Fitting a nanobody to the strand face of an ACT domain protein

This site on an ACT domain-containing protein from Bacillota posed a mixed chemical problem. Its strands and loops put aromatic and aliphatic side chains close to hydroxyls and charges of both signs, so a binder had to cover greasy surface without burying polar groups unpaired. All structures and outcomes here were computed, and experiments might show something different.

Target sequence: MLVKQLSVFMENRPGRLYKLTHALGKEGIDFVTLSIADTKDFGIVRFIARDNERAFEILKNEGFTVGITELIGVEVADKPNALAEVVALMEQENINIEYLYSFVLTNHNTAKILMRVNDTERAVKILEQKGIKLLSEKIL

Starting nanobody (VHH): QLQLVESGGGLVQAGGSLRLSCTASGSIGDAGWFRQGPGKEREFVAYINWDATDIYYADSVKGRFTISRDNAKNTLYLQMNSLKSEDTAVYYCAAIDALNLKVSVWGKGTRVTVSS

The predicted pose of the binder on its target:
Amino acid sequence: MLVKQLSVFMENRPGRLYKLTHALGKEGIDFVTLSIADTKDFGIVRFIARDNERAFEILKNEGFTVGITELIGVEVADKPNALAEVVALMEQENINIEYLYSFVLTNHNTAKILMRVNDTERAVKILEQKGIKLLSEKIL
Amino acid sequence: QLQLVESGGGLVQAGGSLRLSCTASGSIGDAGWFRQGPGKEREFVAYINWDATDIYYADSVKGRFTISRDNAKNTLYLQMNSLKSEDTAVYYCAAIDALNLKVSVWGKGTRVTVSS
């Protein structure tokens, strides 16, 4: 099961991030996680909201360029080696991790890892074969 | 070492169309097109992720330009329609790191000139 991430394109101009966060904040959108990739030329805000569908519609109606990216989510024990084991497995199978990020929910002793890979279907099969717990949007 | 070679540039009249290609020596991840007009800094034109599910355009080209890719041929395309004189530039394809969006490899560029 894949996790849907919202991606918002921003040209490198002052105030675009504020406008994004303000648009969602005034509608009460609750973020699960957020990361920003930004360069001199452009940026992409990547996030998951508890109500992704509503967040998408709000941003679309506000004129943002917004897309949906499917990520593989895995849950691992919150231990130093847990992330490294997932990364090593992808490397061993010649699957590139395009990016990843992780977070810990305050009421759990596990880490959630969200990753974008270059071969999603094969990666999911490999993770399942190794008994790694896959996340769904509802668990986030 | 990954190499990118653009082609398809040339002279075209305003209102016309042109299709650029970028052939890579190997697999490309995320990618994009940039351009540098006379006396200007290089600017972003379009971005496409590896499976073509996330595509973004600069406001100045939105609705007129279309980025696409053929991963079996390691080739990136830019279809440019309704060309304007301000689209005159050297166009560069680029391999882009998905995590930080930095360009990891630049192409050599292809010149597009739009005459009025």
């Amino acid at each position: 099961m894949l996790v849907k991430q919202l991606s918002v394109f921003m040209e490198n101009r002052p105030g675009r991030l504020y406008k994004l966060t303000h648009a969602l904040g005034k509608e009460g959108i609750d973020f699960v996680t957020l990361s920003i990739a930004d360069t001199k030329d452009f940026g992409i805000v990547r996030f998951i909201a508890r109500d992704n569908e509503r967040a998408f519609e709000i941003l679309k109606n506000e004129g943002f360029t917004v897309g949906i990216t499917e990520l593989i989510g895995v849950e691992v024990a919150d231990k130093p080696n847990a992330l490294a084991e997932v990364v090593a497995l992808m490397e061993q199978e010649n699957i590139n991790i395009e990016y990843l990020y992780s977070f810990v929910l305050t009421n759990h002793n596990t880490a959630k890892i969200l990753m974008r890979v270059n071969d999603t279907e094969r990666a999911v099969k490999i993770l399942e074969q190794k008994g790694i717990k896959l996340l769904s949007e509802k668990i986030l | 070492q990954l190499q990118l070679v653009e082609s398809g540039g040339g002279l075209v009249q305003a209102g016309g169309s042109l299709r650029l290609s970028c052939t890579a020596s190997g697999s490309i991840g995320d990618a994009g097109w940039f351009r540098q007009g006379p006396g200007k800094e290089r600017e972003f034109v379009a971005y496409i992720n590896w499976d073509a599910t996330d595509i973004y355009y600069a406001d100045s080209v939105k609705g007129r330009f279309t980025i696409s890719r053929d991963n079996a041929k390691n080739t990136l395309y830019l279809q440019m329609n309704s060309l304007k004189s301000e689209d005159t530039a050297v166009y560069y394809c680029a391999a882009i790191d998905a995590l930080n969006l930095k360009v990891s490899v630049w192409g050599k560029g292809t010149r597009v000139t739009v005459s009025s």

Numbering is sequential along each chain and follows no antibody scheme. At the start, binder F44, Y47, Y56 and L101 covered a hydrophobic patch around target F9, F42 and I44, while binder W50 and D51 faced target E98 and R116. Each mutant was compared with the best design so far, called the reference, and its mutations were kept only if it did better.

Consider W50N with Y56L. Predicted affinity was lower than for the start. Binder W50 had rested on target E98 and N118, and binder Y56 on target F9, I44 and T65. The mutant could not be placed reliably, so lost aromatic packing was only a possible cause.

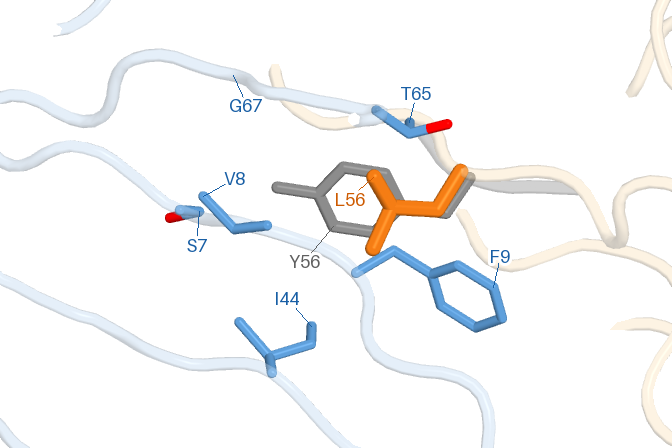
Y56L, with the old side chain in gray, the new one in orange, and target residues including F9, I44 and T65 in blue. Only one of the repeated predictions is pictured each time, with dashes for its possible hydrogen bonds; the text counts only contacts that most of the models share.

With D54I and N100Y, the modelled interaction was disfavoured. Binder D54 had hydrogen bonded to target T69, which an isoleucine side chain cannot do, and binder N100 had only grazed target A37, D38 and T39. No dependable pose emerged to show which mutation was responsible.

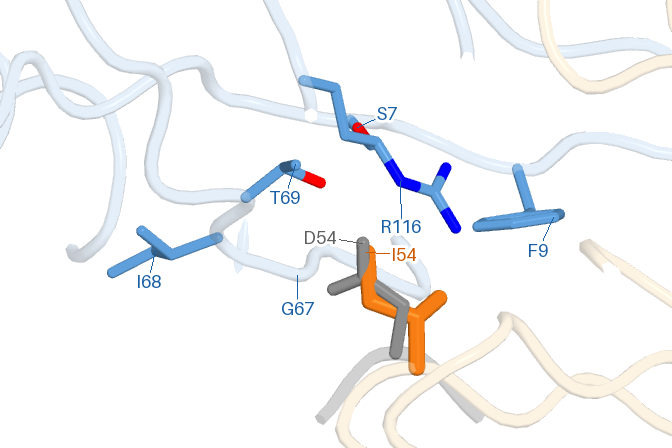
D54I beside target F9, G67 and T69.

The interface after W50R and D54I was predicted to be more stable, and this mutant became the reference. Arginine kept the tryptophan's packing on target E98 and N118, adding a salt bridge to E98 and a hydrogen bond to the target V117 backbone, although it sat near the positive target R116. Binder I54 traded the bond to target T69 for packing on F9 and G67. Charge pairing plausibly helped, but the mutations were not separated here.

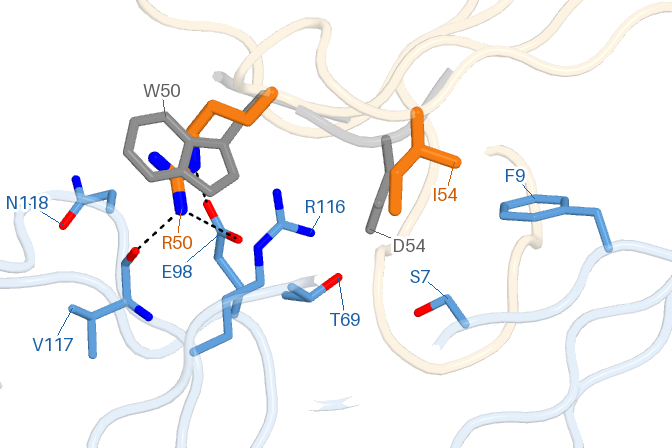
W50R and D54I with target F9, T69, E98, R116 and V117.

A98Q lowered predicted affinity relative to the new reference. Like alanine, glutamine made a backbone hydrogen bond to target R46 and lay against target Y99, and binder D30 was no longer close to the like-charged target E98. These contacts did not explain the loss.

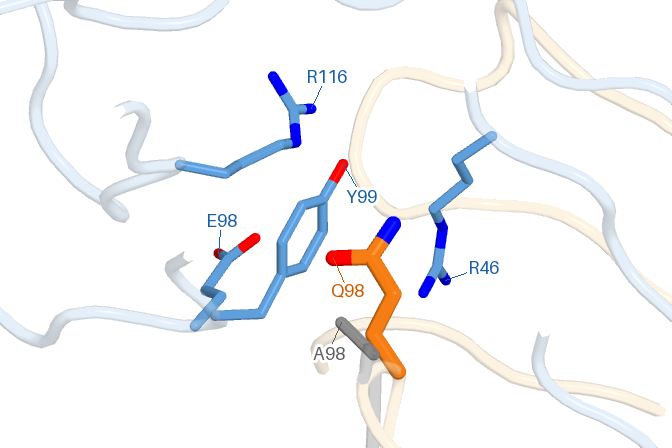
A98Q near target R46, E98 and Y99.

In the G29H and N100V mutant, binding was computed to be less favourable. Histidine packed against and hydrogen bonded to target E98, which glycine had hardly reached, while valine stayed as peripheral as asparagine. However, binder R50 lost its packing on target N118, suggesting that a new contact can come at a neighbour's expense.

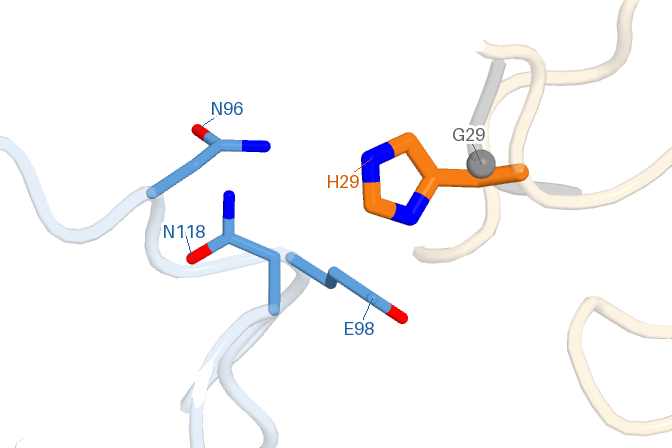
G29H with target N96, E98 and N118.

After R50W and L101G, the modelled interface was less stable. Tryptophan only brushed target R116 and N118, giving up the arginine's salt bridge and hydrogen bond. Binder L101 had nestled against target A37, F42, G43 and I44, and glycine had no side chain to fill that space. Either loss could have mattered.

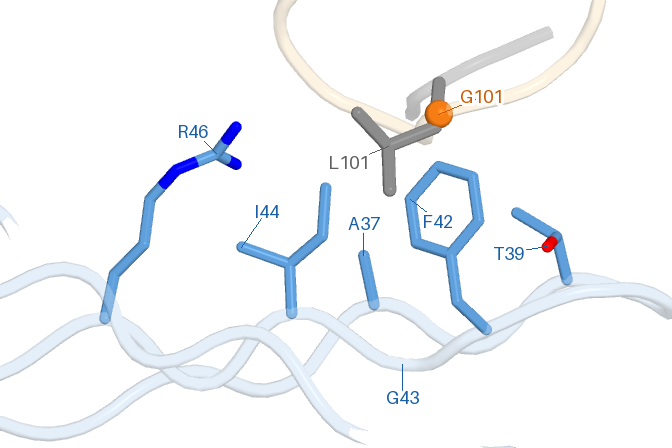
L101G against target A37, F42, G43 and I44.

Take R50Q with L101S. Predicted affinity fell far below that of the reference, and the binder's position was uncertain. Chemically, glutamine lacked the charge to pair with target E98, and serine was a small, polar substitute for a leucine that had covered target F42 and I44.

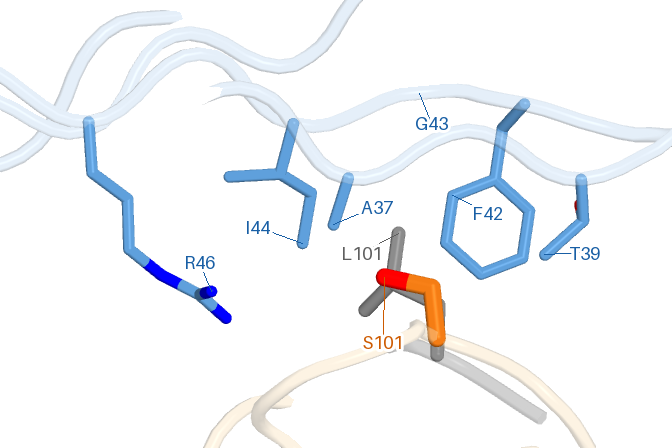
L101S against target A37, F42 and I44.

Under Y47S and Y56F, the interaction was predicted to be disfavoured. Serine scarcely reached target F9, on which binder Y47 had rested. Binder F56 still packed on target F9, F42 and T65 and also lay against E11, but without the hydroxyl it lost the hydrogen bond to the E11 backbone. Binder R50's packing on target E98 went too, so the cost may have been spread out.

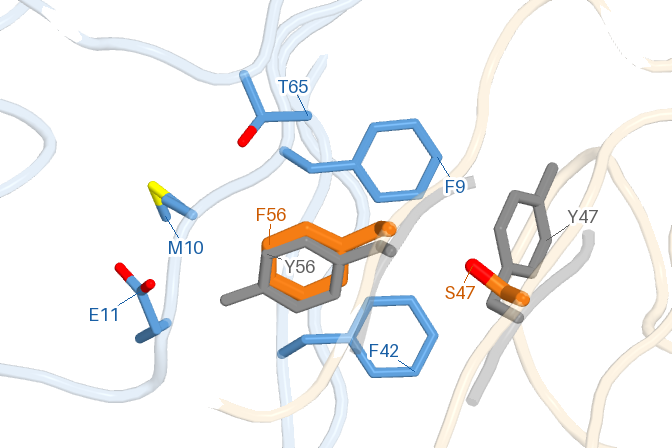
Y47S and Y56F around target F9, E11, F42 and T65.

The computed interface after Y47M and Y56L was less stable. Methionine kept contact with target F9 and added F42. Leucine touched both as well, but gave up the tyrosine's packing on target T65 and its bond to the target E11 backbone. Hydrophobic contact alone apparently did not replace this pair of tyrosines.

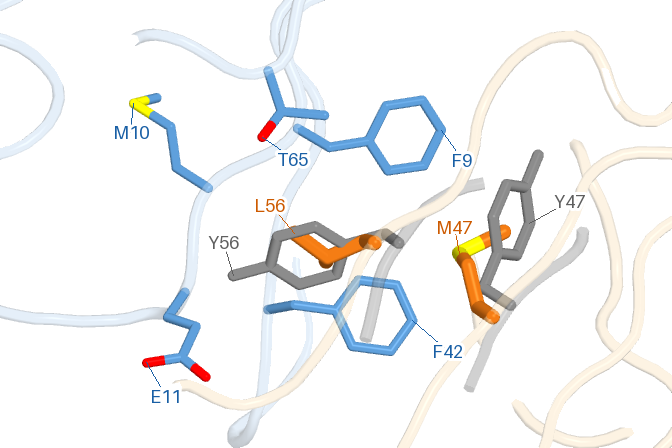
Y47M and Y56L around target F9, E11, F42 and T65.

Consider L99A. Predicted affinity stayed about level, and the reference was retained. Alanine still leaned on target Y99, although the backbone hydrogen bond to target R46 disappeared. Neither that bond nor the leucine's bulk seemed essential.

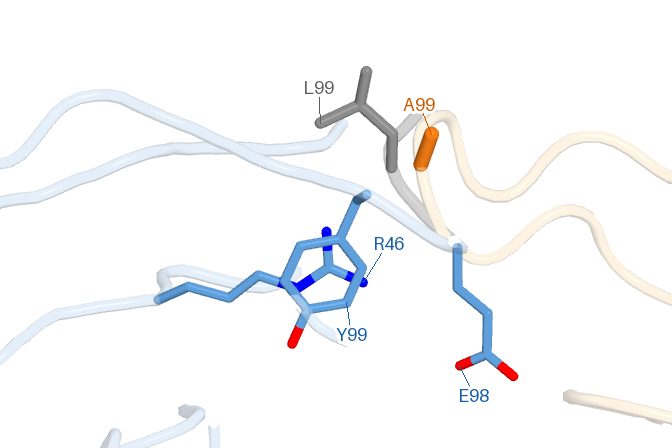
L99A beside target R46 and Y99.

With L99V, modelled binding was disfavoured. Valine kept the contact with target Y99 and lost the bond to target R46, just as alanine had, so the contacts did not account for the difference. Its branching next to the backbone may have suited this loop poorly.

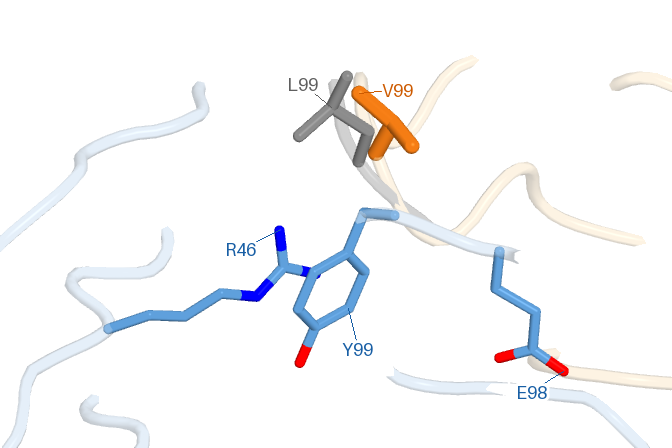
L99V beside target R46 and Y99.

The interface after D51Y and I54T was expected to be more stable, and both mutations joined R50 in the reference. Binder D51 had by then been only skimming target R116, whereas tyrosine reached far enough to hydrogen bond to the target's V117 backbone and T120. Threonine gave up the isoleucine's packing on target F9 and G67. Elsewhere, binder Y47 gained contact with target I44, and binder D30 was no longer near target E98. The tyrosine's bonds were a plausible source of the gain, though it was not tested alone.

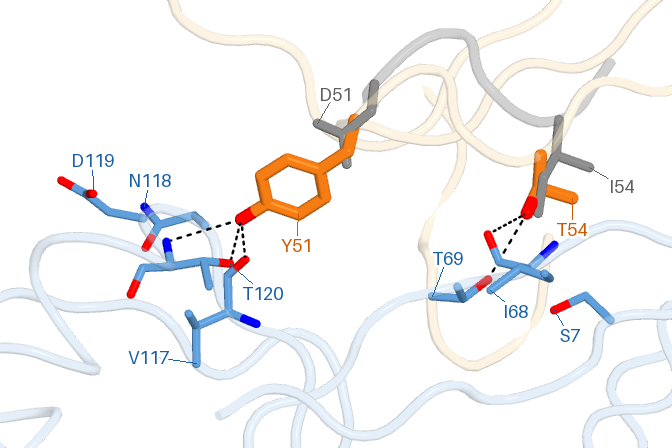
D51Y and I54T with target S7, T69, V117 and T120.

R50W on its own lowered predicted affinity sharply. Arginine had packed on target E98 and N118 and formed a salt bridge with E98, while tryptophan made only glancing contact with target R116 and N118. This isolated binder position 50, and suggested that a flexible, positive side chain was well worth any repulsion from target R116.

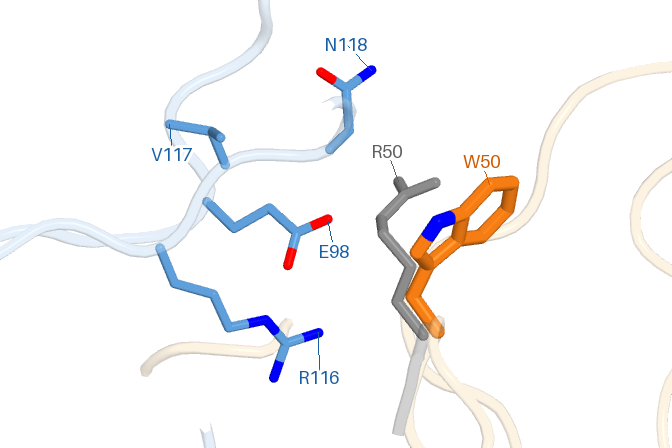
R50W among target E98, R116, V117 and N118.

Under T53V and N100L, the computed interaction was strongly disfavoured. Binder T53 had hydrogen bonded to the backbone of target I68, and valine has a similar shape without the hydroxyl. Binder N100 had sat loosely by target D38 and T39. With no trustworthy model of the complex, the blame could not be divided.

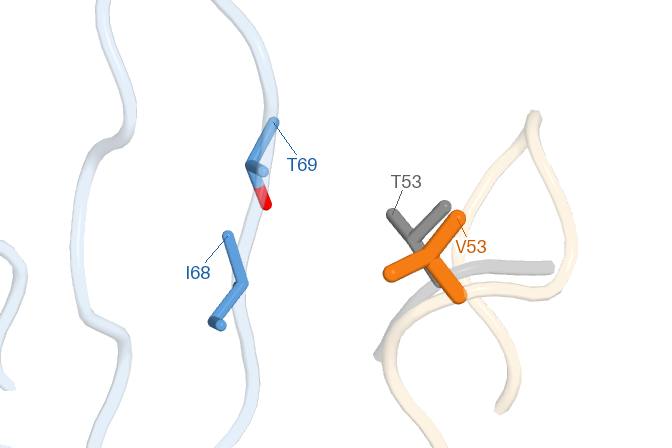
T53V next to target I68 and T69.

After T54E, the predicted interface was far more stable, and the mutation was carried forward. Threonine had hovered at the edge of contact, but glutamate packed on target S7 and hydrogen bonded to both S7 and T69. Binder N49 and T53 also gained bonds to target T69, and binder Y56 to target S7, while the bonds from binder T53 to target I68 and binder L99 to target R46 were lost. Glutamate's length probably let its carboxylate span these target hydroxyls and help organise the surrounding network.

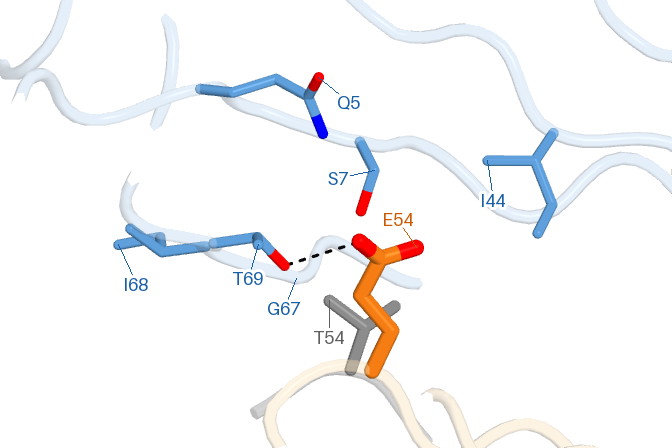
T54E with target Q5, S7, I68 and T69.

Take N49F with T53Y. Relative to this reference, predicted affinity was much lower. Both binder positions lost their hydrogen bonds to target T69, with phenylalanine settling on target R116 and tyrosine on target I68. Packing of binder R50 on target E98 and binder Y51 on target R116 also went, and binder D30 came near the like-charged target E98. The rings seemed to disrupt more than they supplied.

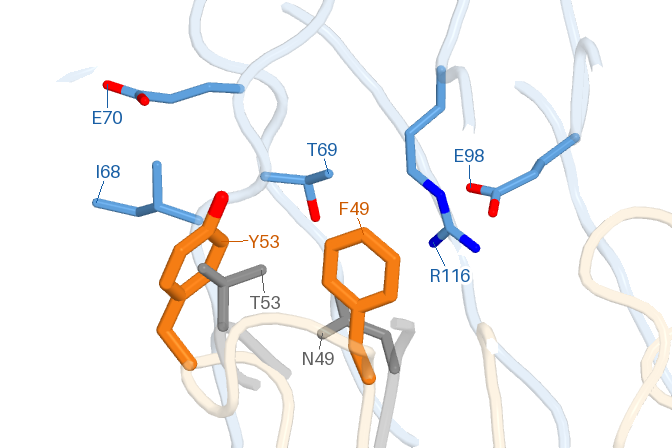
N49F and T53Y near target I68, T69, E98 and R116.

With Y51T and Y56M, binding was predicted to be disfavoured. Threonine made no lasting contact where tyrosine had engaged target R116, V117 and T120. Methionine lay on target F9 and F42, without the old bond to target S7 or the packing on I44 and T65. Neighbouring contacts shifted too, with binder T53 switching from target T69 to the I68 backbone. Losing either tyrosine could have contributed.

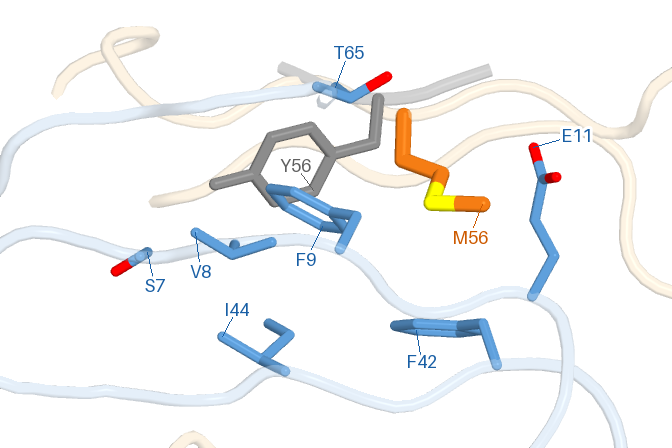
Y56M with target S7, F9, F42, I44 and T65.

The modelled interface after Y47N was less stable. Asparagine kept contact with target F42 but lost target I44, and a new hydrogen bond from binder E54 to target Q5 did not compensate. A small amide was probably poorer cover for this hydrophobic patch than a ring.

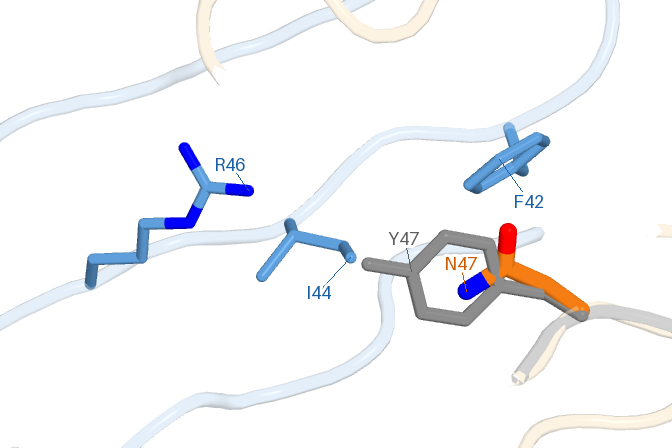
Y47N beside target F42, I44 and R46.

The best design overall carried W50R, D51Y and D54E relative to the start. It was predicted to bind far better than the start, and its interface was modelled with confidence.

Final sequence: QLQLVESGGGLVQAGGSLRLSCTASGSIGDAGWFRQGPGKEREFVAYINRYATEIYYADSVKGRFTISRDNAKNTLYLQMNSLKSEDTAVYYCAAIDALNLKVSVWGKGTRVTVSS

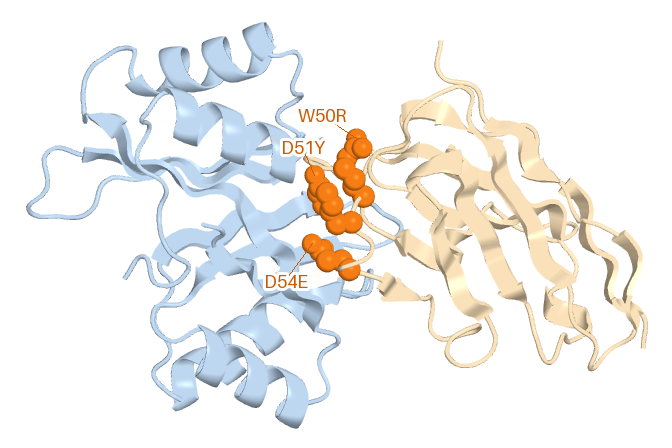
The final complex, with the target in pale blue, the binder in pale orange, and side chains that differ from the start as orange spheres.

Taken together, the predictions favoured a covered hydrophobic patch flanked by long polar side chains. The clearest evidence, from single mutations, was for binder R50 pairing with target E98, binder E54 bridging target S7 and T69, and binder Y47 covering target F42 and I44. Paired mutations gave less direct support to binder Y51 reaching target V117 and T120, to small polar side chains at binder positions 49 and 53 beside target T69, and to binder Y56 and L101 on the hydrophobic patch. Binder F44 also sat on that patch but was never varied.

The predictions went against tryptophan at binder position 50, rings at 49 and 53 together, and mutants that shrank the side chains over the patch. Near target Y99, they preferred alanine to glutamine at binder position 98, and leucine or alanine to valine at 99. Mutants that added bulk at the cost of existing hydrogen bonds around target T69, or that lost the salt bridge to target E98, were among the least favoured.